Student: A proline sits on a helix at the binding site of this target, the host attachment protein from Gammaproteobacteria, and a 75-residue minibinder lies against it.

The target sequence is: MKKTWVVVAEGSRARIFEANSRVKPMTELEDLSHPKSRAKVLDINADNAGKVYDRMGQGIHHMESEVDPKTHEADMFAKEVAEHIEKARATNRFEELVLVGEPKFIGMVRKHLHAPTLKTLVKTVSKNLIRADEETIRKAAIELE

The starting binder is: DEEFAKAVADLLFDLYMALENRADEIEDRGGDPRVVRALRELADAVLREQNRVNREYIRLLRERRARERRGGRPR

A model of the two together, with the target as the first chain:
């Protein structure tokens, strides 16, 4: 079996495992999170929306309807996860990649991956397994069939 | 032919994402949960096929790289 990284990810947390066997437990290498450094979603309510128009004058508030703060924040973390994967690929830490997570977030991560890394991506699993134990993750990610 | 396999795998992933996004839109608007479930089941089937085709692409790519390392000429 080629050295494989299994990256289980959601919008605020990612767990990275290294696998060298389909049947033996994987090694959890990293547990990334988007904690205090995460840009807080501004609590924009009716009062703030009105004040934002008055206070700004340039309508910074207009961006709210076109930019979903939840999606923007998830995209920021997806880029962070992708950069971590890219660095590991560039330093030969793995030969194969498996991505596990909710469809929207995995799609965001893939968008930030460069072609050489995408060539290592052998499987995508559309399940949020961020809280699952190692065995459950391994069975979903590594087992053929 | 690895180029064809890659194009098919990319298309299938785009289709998978479109189905999931559409299911999410319908669910967010309070649409029929049976339609949402059907779309997500279809998306799952498309993703299984995407994974199969992508594996074939990776296999073909690795075969080409192995030939290139051994001298670079197929003949």
């Amino acid at each position: 079996m080629k050295k494989t990284w299994v990256v289980v990810a959601e919008g605020s947390r990612a767990r990275i495992f290294e696998a060298n066997s389909r049947v033996k437990p994987m090694t959890e290498l990293e547990d990334l999170s988007h904690p205090k450094s995460r840009a807080k979603v501004l609590d924009i309510n009716a009062d703030n929306a009105g004040k934002v128009y008055d206070r700004m004058g340039q309508g910074i508030h207009h961006m709210e309807s076109e930019v979903d703060p939840k999606t923007h924040e998830a995209d920021m973390f997806a880029k962070e996860v992708a950069e971590h994967i890219e660095k590991a690929r560039a330093t030969n830490r793995f030969e194969e990649l498996v991505l596990v997570g909710e469809p929207k977030f995995i799609g965001m991560v893939r968008k930030h991956l460069h072609a050489p890394t995408l060539k290592t991506l052998v499987k995508t699993v559309s399940k949020n397994l961020i809280r699952a134990d190692e065995e459950t993750i391994r069975k979903a990610a590594i087992e053929l069939e | 032919d690895e180029e064809f396999a890659k194009a098919v795998a990319d298309l299938l992933f785009d289709l998978y994402m479109a189905l999931e996004n559409r299911a999410d839109e319908i669910e967010d608007r309070g649409g029929d949960p049976r339609v949402v479930r059907a779309l997500r089941e279809l998306a799952d089937a498309v993703l299984r096929e995407q994974n199969r085709v992508n594996r074939e692409y990776i296999r073909l790519l690795r075969e080409r790289r192995a030939r290139e390392r051994r001298g670079g000429r197929p003949r």

How do they meet?

Tutor: That proline is target P103, covered by the binder's first helix. The second helix runs along target K119 to S126, a stretch that includes a strand. Nothing here is measured in a lab: both structures and effects are computed.

Student: Binder N51 rests against target K123 and hydrogen bonds to the T124 backbone. In what direction, if any, would N to W at position 51 move binding?

Tutor: Downward, in the prediction, and the variant has no reliable placement. A bulky indole probably cannot reproduce the small amide's bond to the strand.

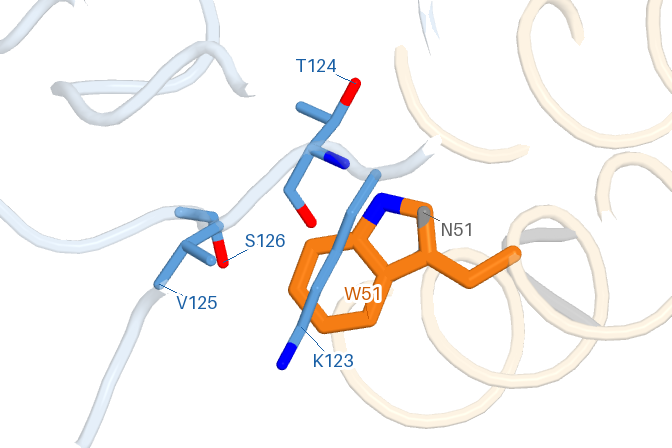
N to W at position 51 on the earlier pose, near target K123 to S126, with the old side chain gray, the new one orange and target residues blue. Here and below, any dashes link polar atoms that lie close in one sampled model; the text goes by what most predictions agree on, which may be fewer bonds.

Student: Binder L47 touches target T124 and S126, while R62 lies against target K2 and forms a salt bridge with E96. Is binding diminished with L to N at position 47 plus R to W at position 62?

Tutor: Yes, predicted binding is diminished, and the docking is uncertain. Losing either the nonpolar contact or the salt bridge could be responsible.

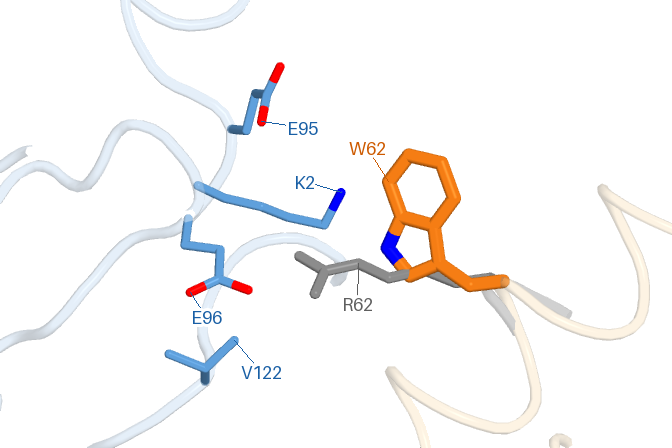
R to W at position 62 on the earlier pose, near target K2, E95, E96 and V122.

Student: Does R to W at position 62 alone, giving up that E96 bridge, improve recognition?

Tutor: No, modelled recognition worsens, with no dependable pose. This mutation is harmful by itself here, perhaps through its bulk or the lost charge.

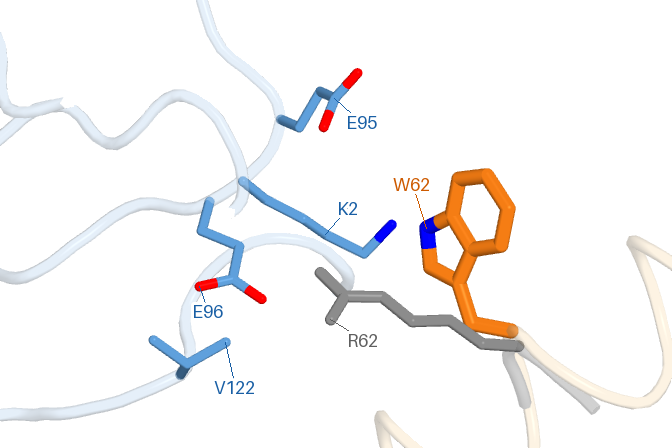
R to W at position 62 on the earlier pose, beside target K2 and E96.

Student: Binder E20, in the first helix, touches target P103. Which way would E to L at position 20 move binding?

Tutor: Downward, as computed. Leucine might seem suited to a proline ring, but no trustworthy contacts emerge to explain the result.

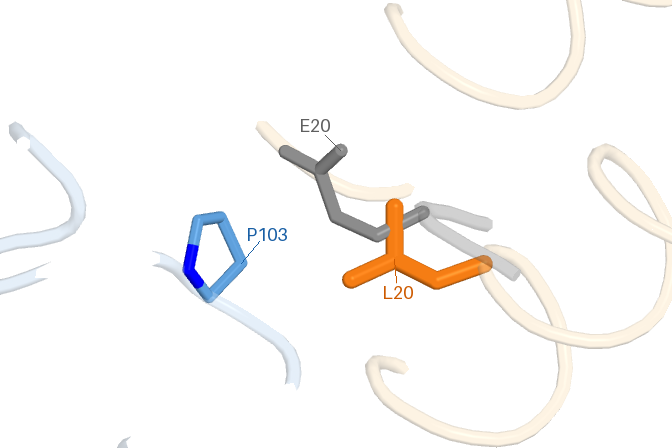
E to L at position 20, with target P103.

Student: Binder Y16 leans on target P103 and S126. Is binding diminished by Y to T at position 16?

Tutor: Yes, it is predicted to fall, and the binder's position is unresolved. Threonine is probably too short to span those residues as a ring does.

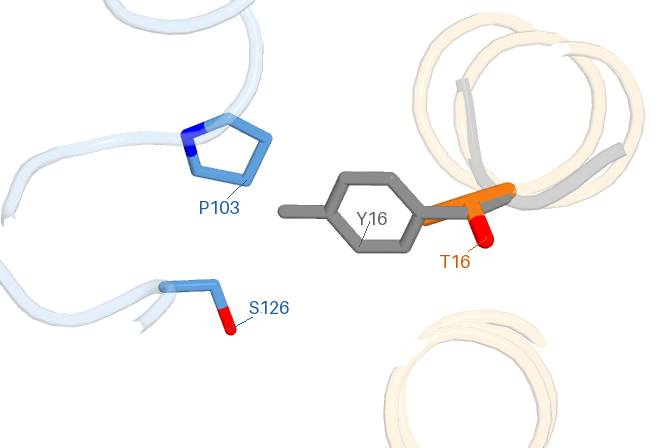
Y to T at position 16 on the earlier pose, with target P103 and S126.

Student: Binder R65 sits near the similarly charged target K119, and L47 covers target T124 and S126. Does L to A at position 47 with R to Y at position 65 improve recognition?

Tutor: No, predicted recognition worsens, without a settled pose. Lost leucine packing may outweigh any relief from repulsion, though neither mutation is isolated.

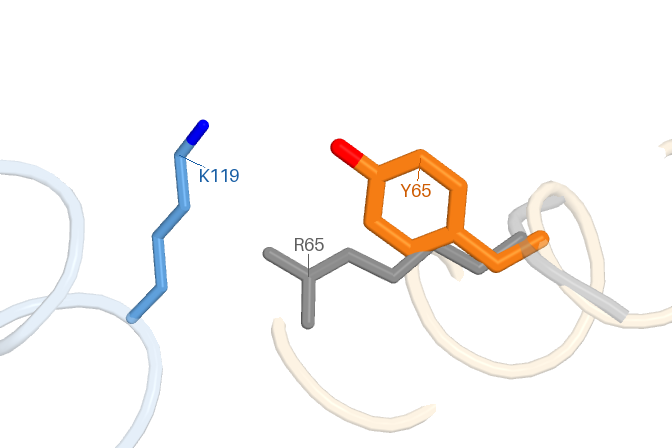
R to Y at position 65 on the earlier pose, with target K119.

Student: Where would E to A at position 20, trimming the side chain beside target P103, move binding?

Tutor: Downward, by prediction. The complex is too uncertain to show why.

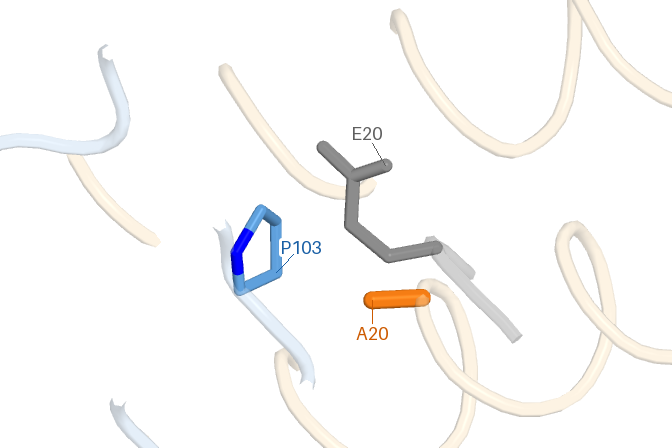
E to A at position 20, with target P103.

Student: Is binding diminished by L to D at position 47, where leucine meets target T124 and S126?

Tutor: Yes, computed binding is diminished, with no reliable docking. Aspartate offers less nonpolar surface, and burying its charge against the strand is probably costly.

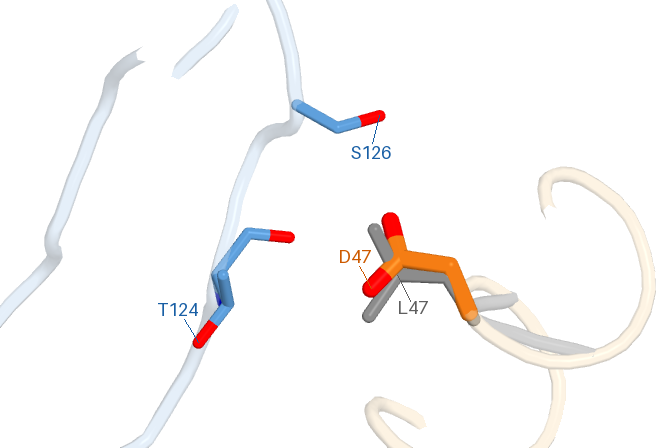
L to D at position 47 on the earlier pose, with target T124 and S126.

Student: Does N to I at position 51, replacing the amide bonded to target T124, improve recognition?

Tutor: No, it worsens in the model, and the start remains the incumbent. The placement is doubtful, but isoleucine's side chain cannot hydrogen bond, suggesting again that the backbone link matters.

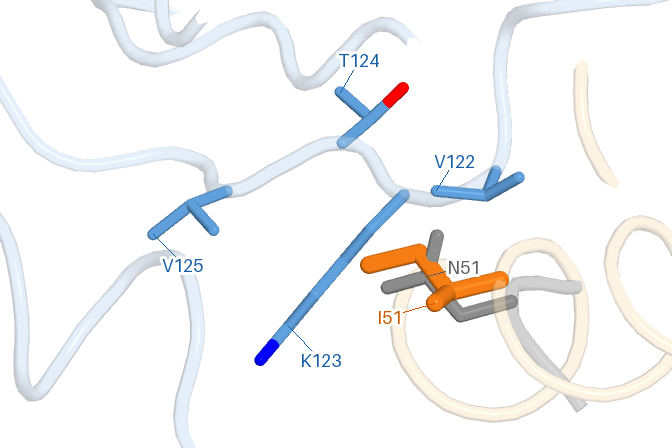
N to I at position 51 on the earlier pose, along target V122 to V125.

Student: Binder L61, in the second helix, lies against target K119. In what direction would L to Y at position 61 move binding?

Tutor: Upward, by a large predicted margin, and this variant becomes the incumbent. Y61 still contacts K119, while binder R65 is no longer close to that lysine. A side chain with a polar tip may suit lysine better, and reduced repulsion may help.

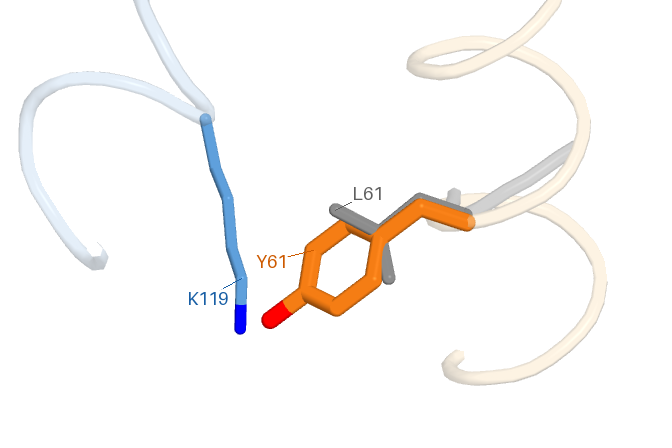
L to Y at position 61, with target K119.

Student: In this incumbent, binder R55 forms a salt bridge with target E145, and N51 keeps its T124 bond. Is binding diminished by N to T at position 51 with R to Y at position 55?

Tutor: Yes, predicted binding drops sharply, and no convincing pose remains. Both polar links may be lost, but their shares cannot be separated.

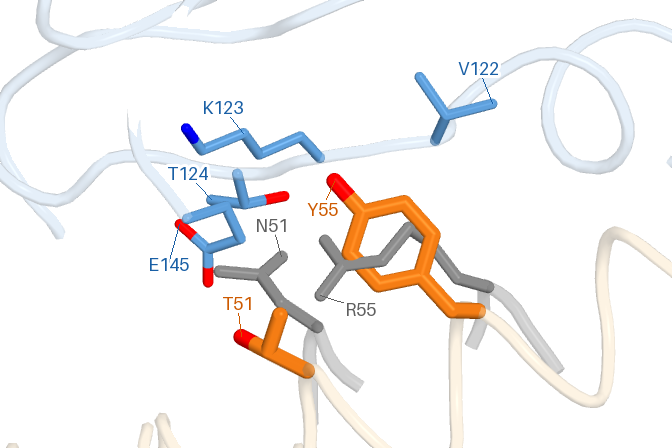
N to T at position 51 and R to Y at position 55 on the earlier pose, near target T124 and E145.

Student: Binder Y16 touches target P103 and now also hydrogen bonds to S126. Does Y to F at position 16 improve recognition?

Tutor: Yes, predicted recognition improves, and F16 joins Y61 in the incumbent. The ring keeps both contacts without the hydrogen bond. Packing seems to be what counts, and the hydroxyl may not repay the cost of shedding water.

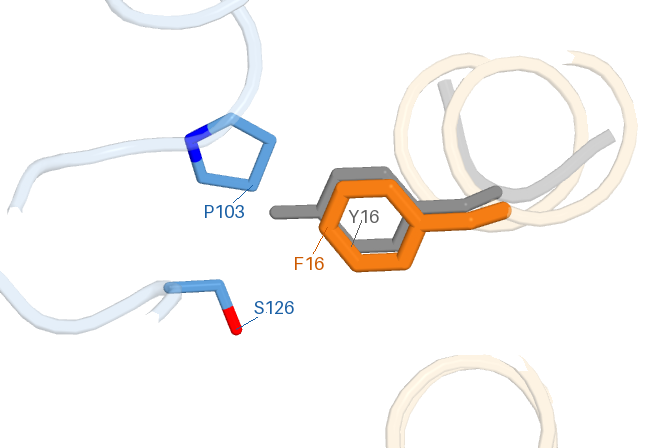
Y to F at position 16, with target P103 and S126.

Student: Binder Y61 rests on target K119. Which way, if any, would Y to W at position 61 move binding?

Tutor: Predicted binding stays about level, so Y61 is kept. Tryptophan meets the same lysine, and its larger ring apparently adds nothing.

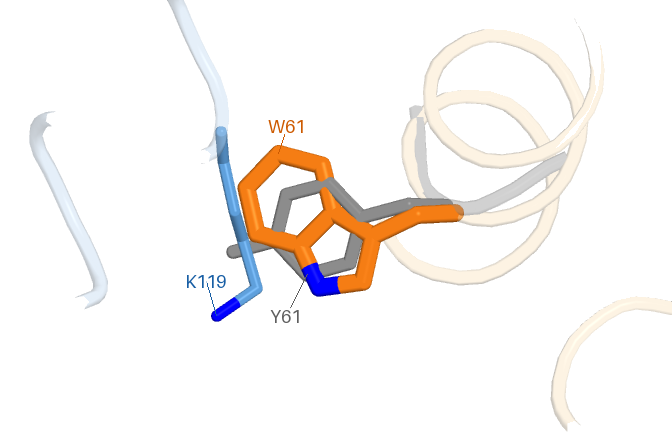
Y to W at position 61, with target K119.

Student: Binder Y57, a turn earlier, only grazes target K119. Is binding diminished by Y to H at position 57?

Tutor: No, it is essentially undiminished in the model, and the incumbent stands. H57 gains a hydrogen bond to K119, which may merely replace one with water.

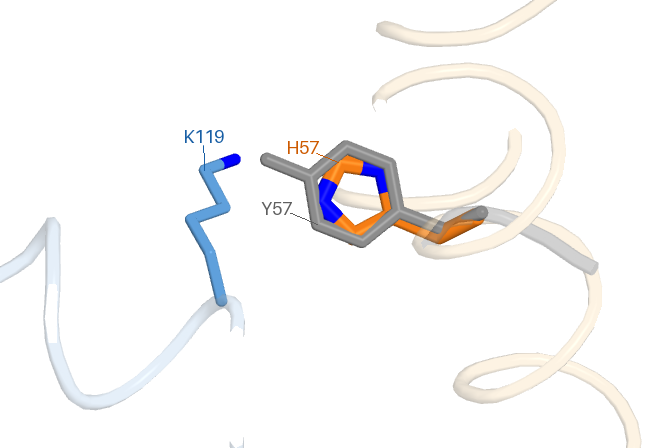
Y to H at position 57, with target K119.

Student: In the first helix, binder F13 contacts target R110, and E20 contacts P103. Does F to W at position 13 with E to A at position 20 improve recognition?

Tutor: Yes, modelled recognition improves, and both mutations enter the incumbent. W13 reaches target T124 as well as R110, A20 still touches P103, and binder R55 gains contact with target V122. The indole may help by bridging helix and strand, but neither mutation earns sole credit. A20 alone ranks worse in the starting design, so its effect may depend on context.

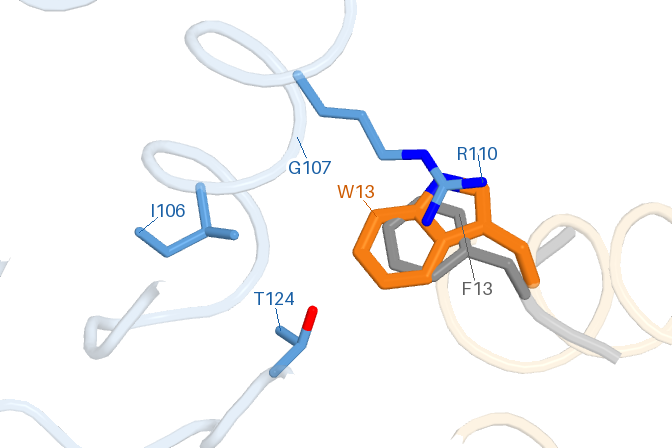
F to W at position 13, with target I106, G107, R110 and T124.

Student: Binder R62 lies against target K2, pairs with E96 and bonds to the E95 backbone. In what direction would R to Y at position 62 move binding?

Tutor: In no clear direction, as predicted, so R62 stays. Y62 contacts target K119 instead. That contact and relief from K2's positive charge may offset the lost bonds. Tryptophan's poorer showing could reflect its size or the different background.

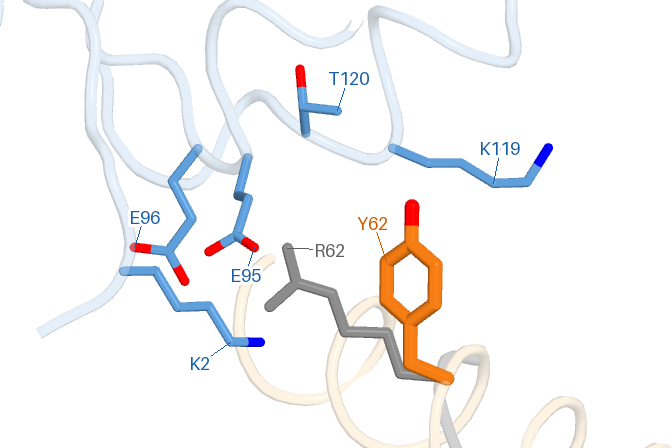
R to Y at position 62, with target K2, E95, E96 and K119.

Student: Does N in place of the ring against target K119, that is, Y to N at position 61, improve recognition?

Tutor: No, computed recognition is about the same, and Y61 stays. N61 also touches K119, so a ring appears unnecessary in this background. Tyrosine, tryptophan and asparagine all carry a polar group that leucine lacks, though the contacts do not establish that as the cause.

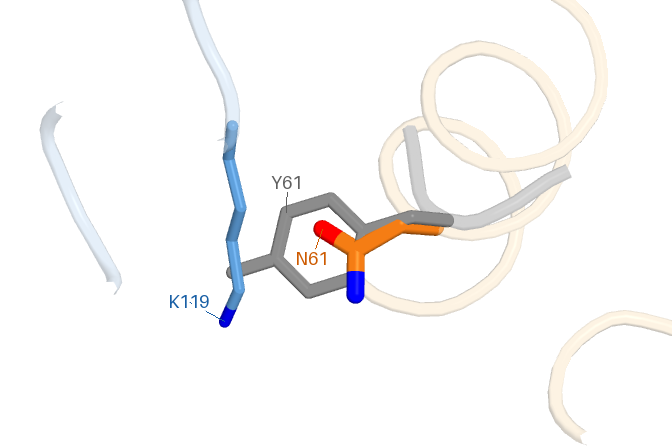
Y to N at position 61, with target K119.

Student: Which variant ranks best overall?

Tutor: The incumbent carrying W13, F16, A20 and Y61, which has a confidently modelled interface and is predicted to bind far better than the start.

Its sequence is: DEEFAKAVADLLWDLFMALANRADEIEDRGGDPRVVRALRELADAVLREQNRVNREYIRLYRERRARERRGGRPR

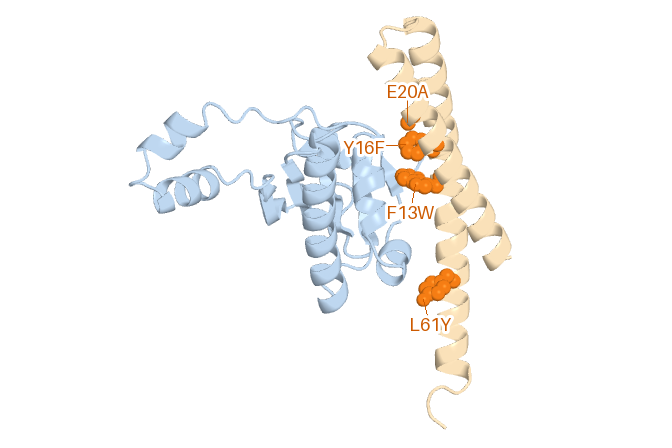
The whole final complex, with the target pale blue, the binder pale orange and side chains that differ from the start as orange spheres.

Student: What does this target want from a binder?

Tutor: On the binder's first helix, the predictions favor phenylalanine at 16 against target P103 and S126, and tryptophan at 13 across R110 and T124, together with alanine at 20. On the second, they favor leucine at 47 against the strand and asparagine at 51 bonding to its backbone. Beside target K119, position 61 prefers tyrosine to leucine, with tryptophan or asparagine comparable to tyrosine. Binder M17, N54 and I58 also make contacts but are untested.

The predictions argue against shrinking the ring at 16, putting aspartate at 47, or replacing the amide at 51 with a hydrophobic group. In the starting background, they also disfavor tryptophan at 62 and a lone leucine or alanine at 20. An extra hydrogen bond to a target side chain does not by itself promise better predicted binding.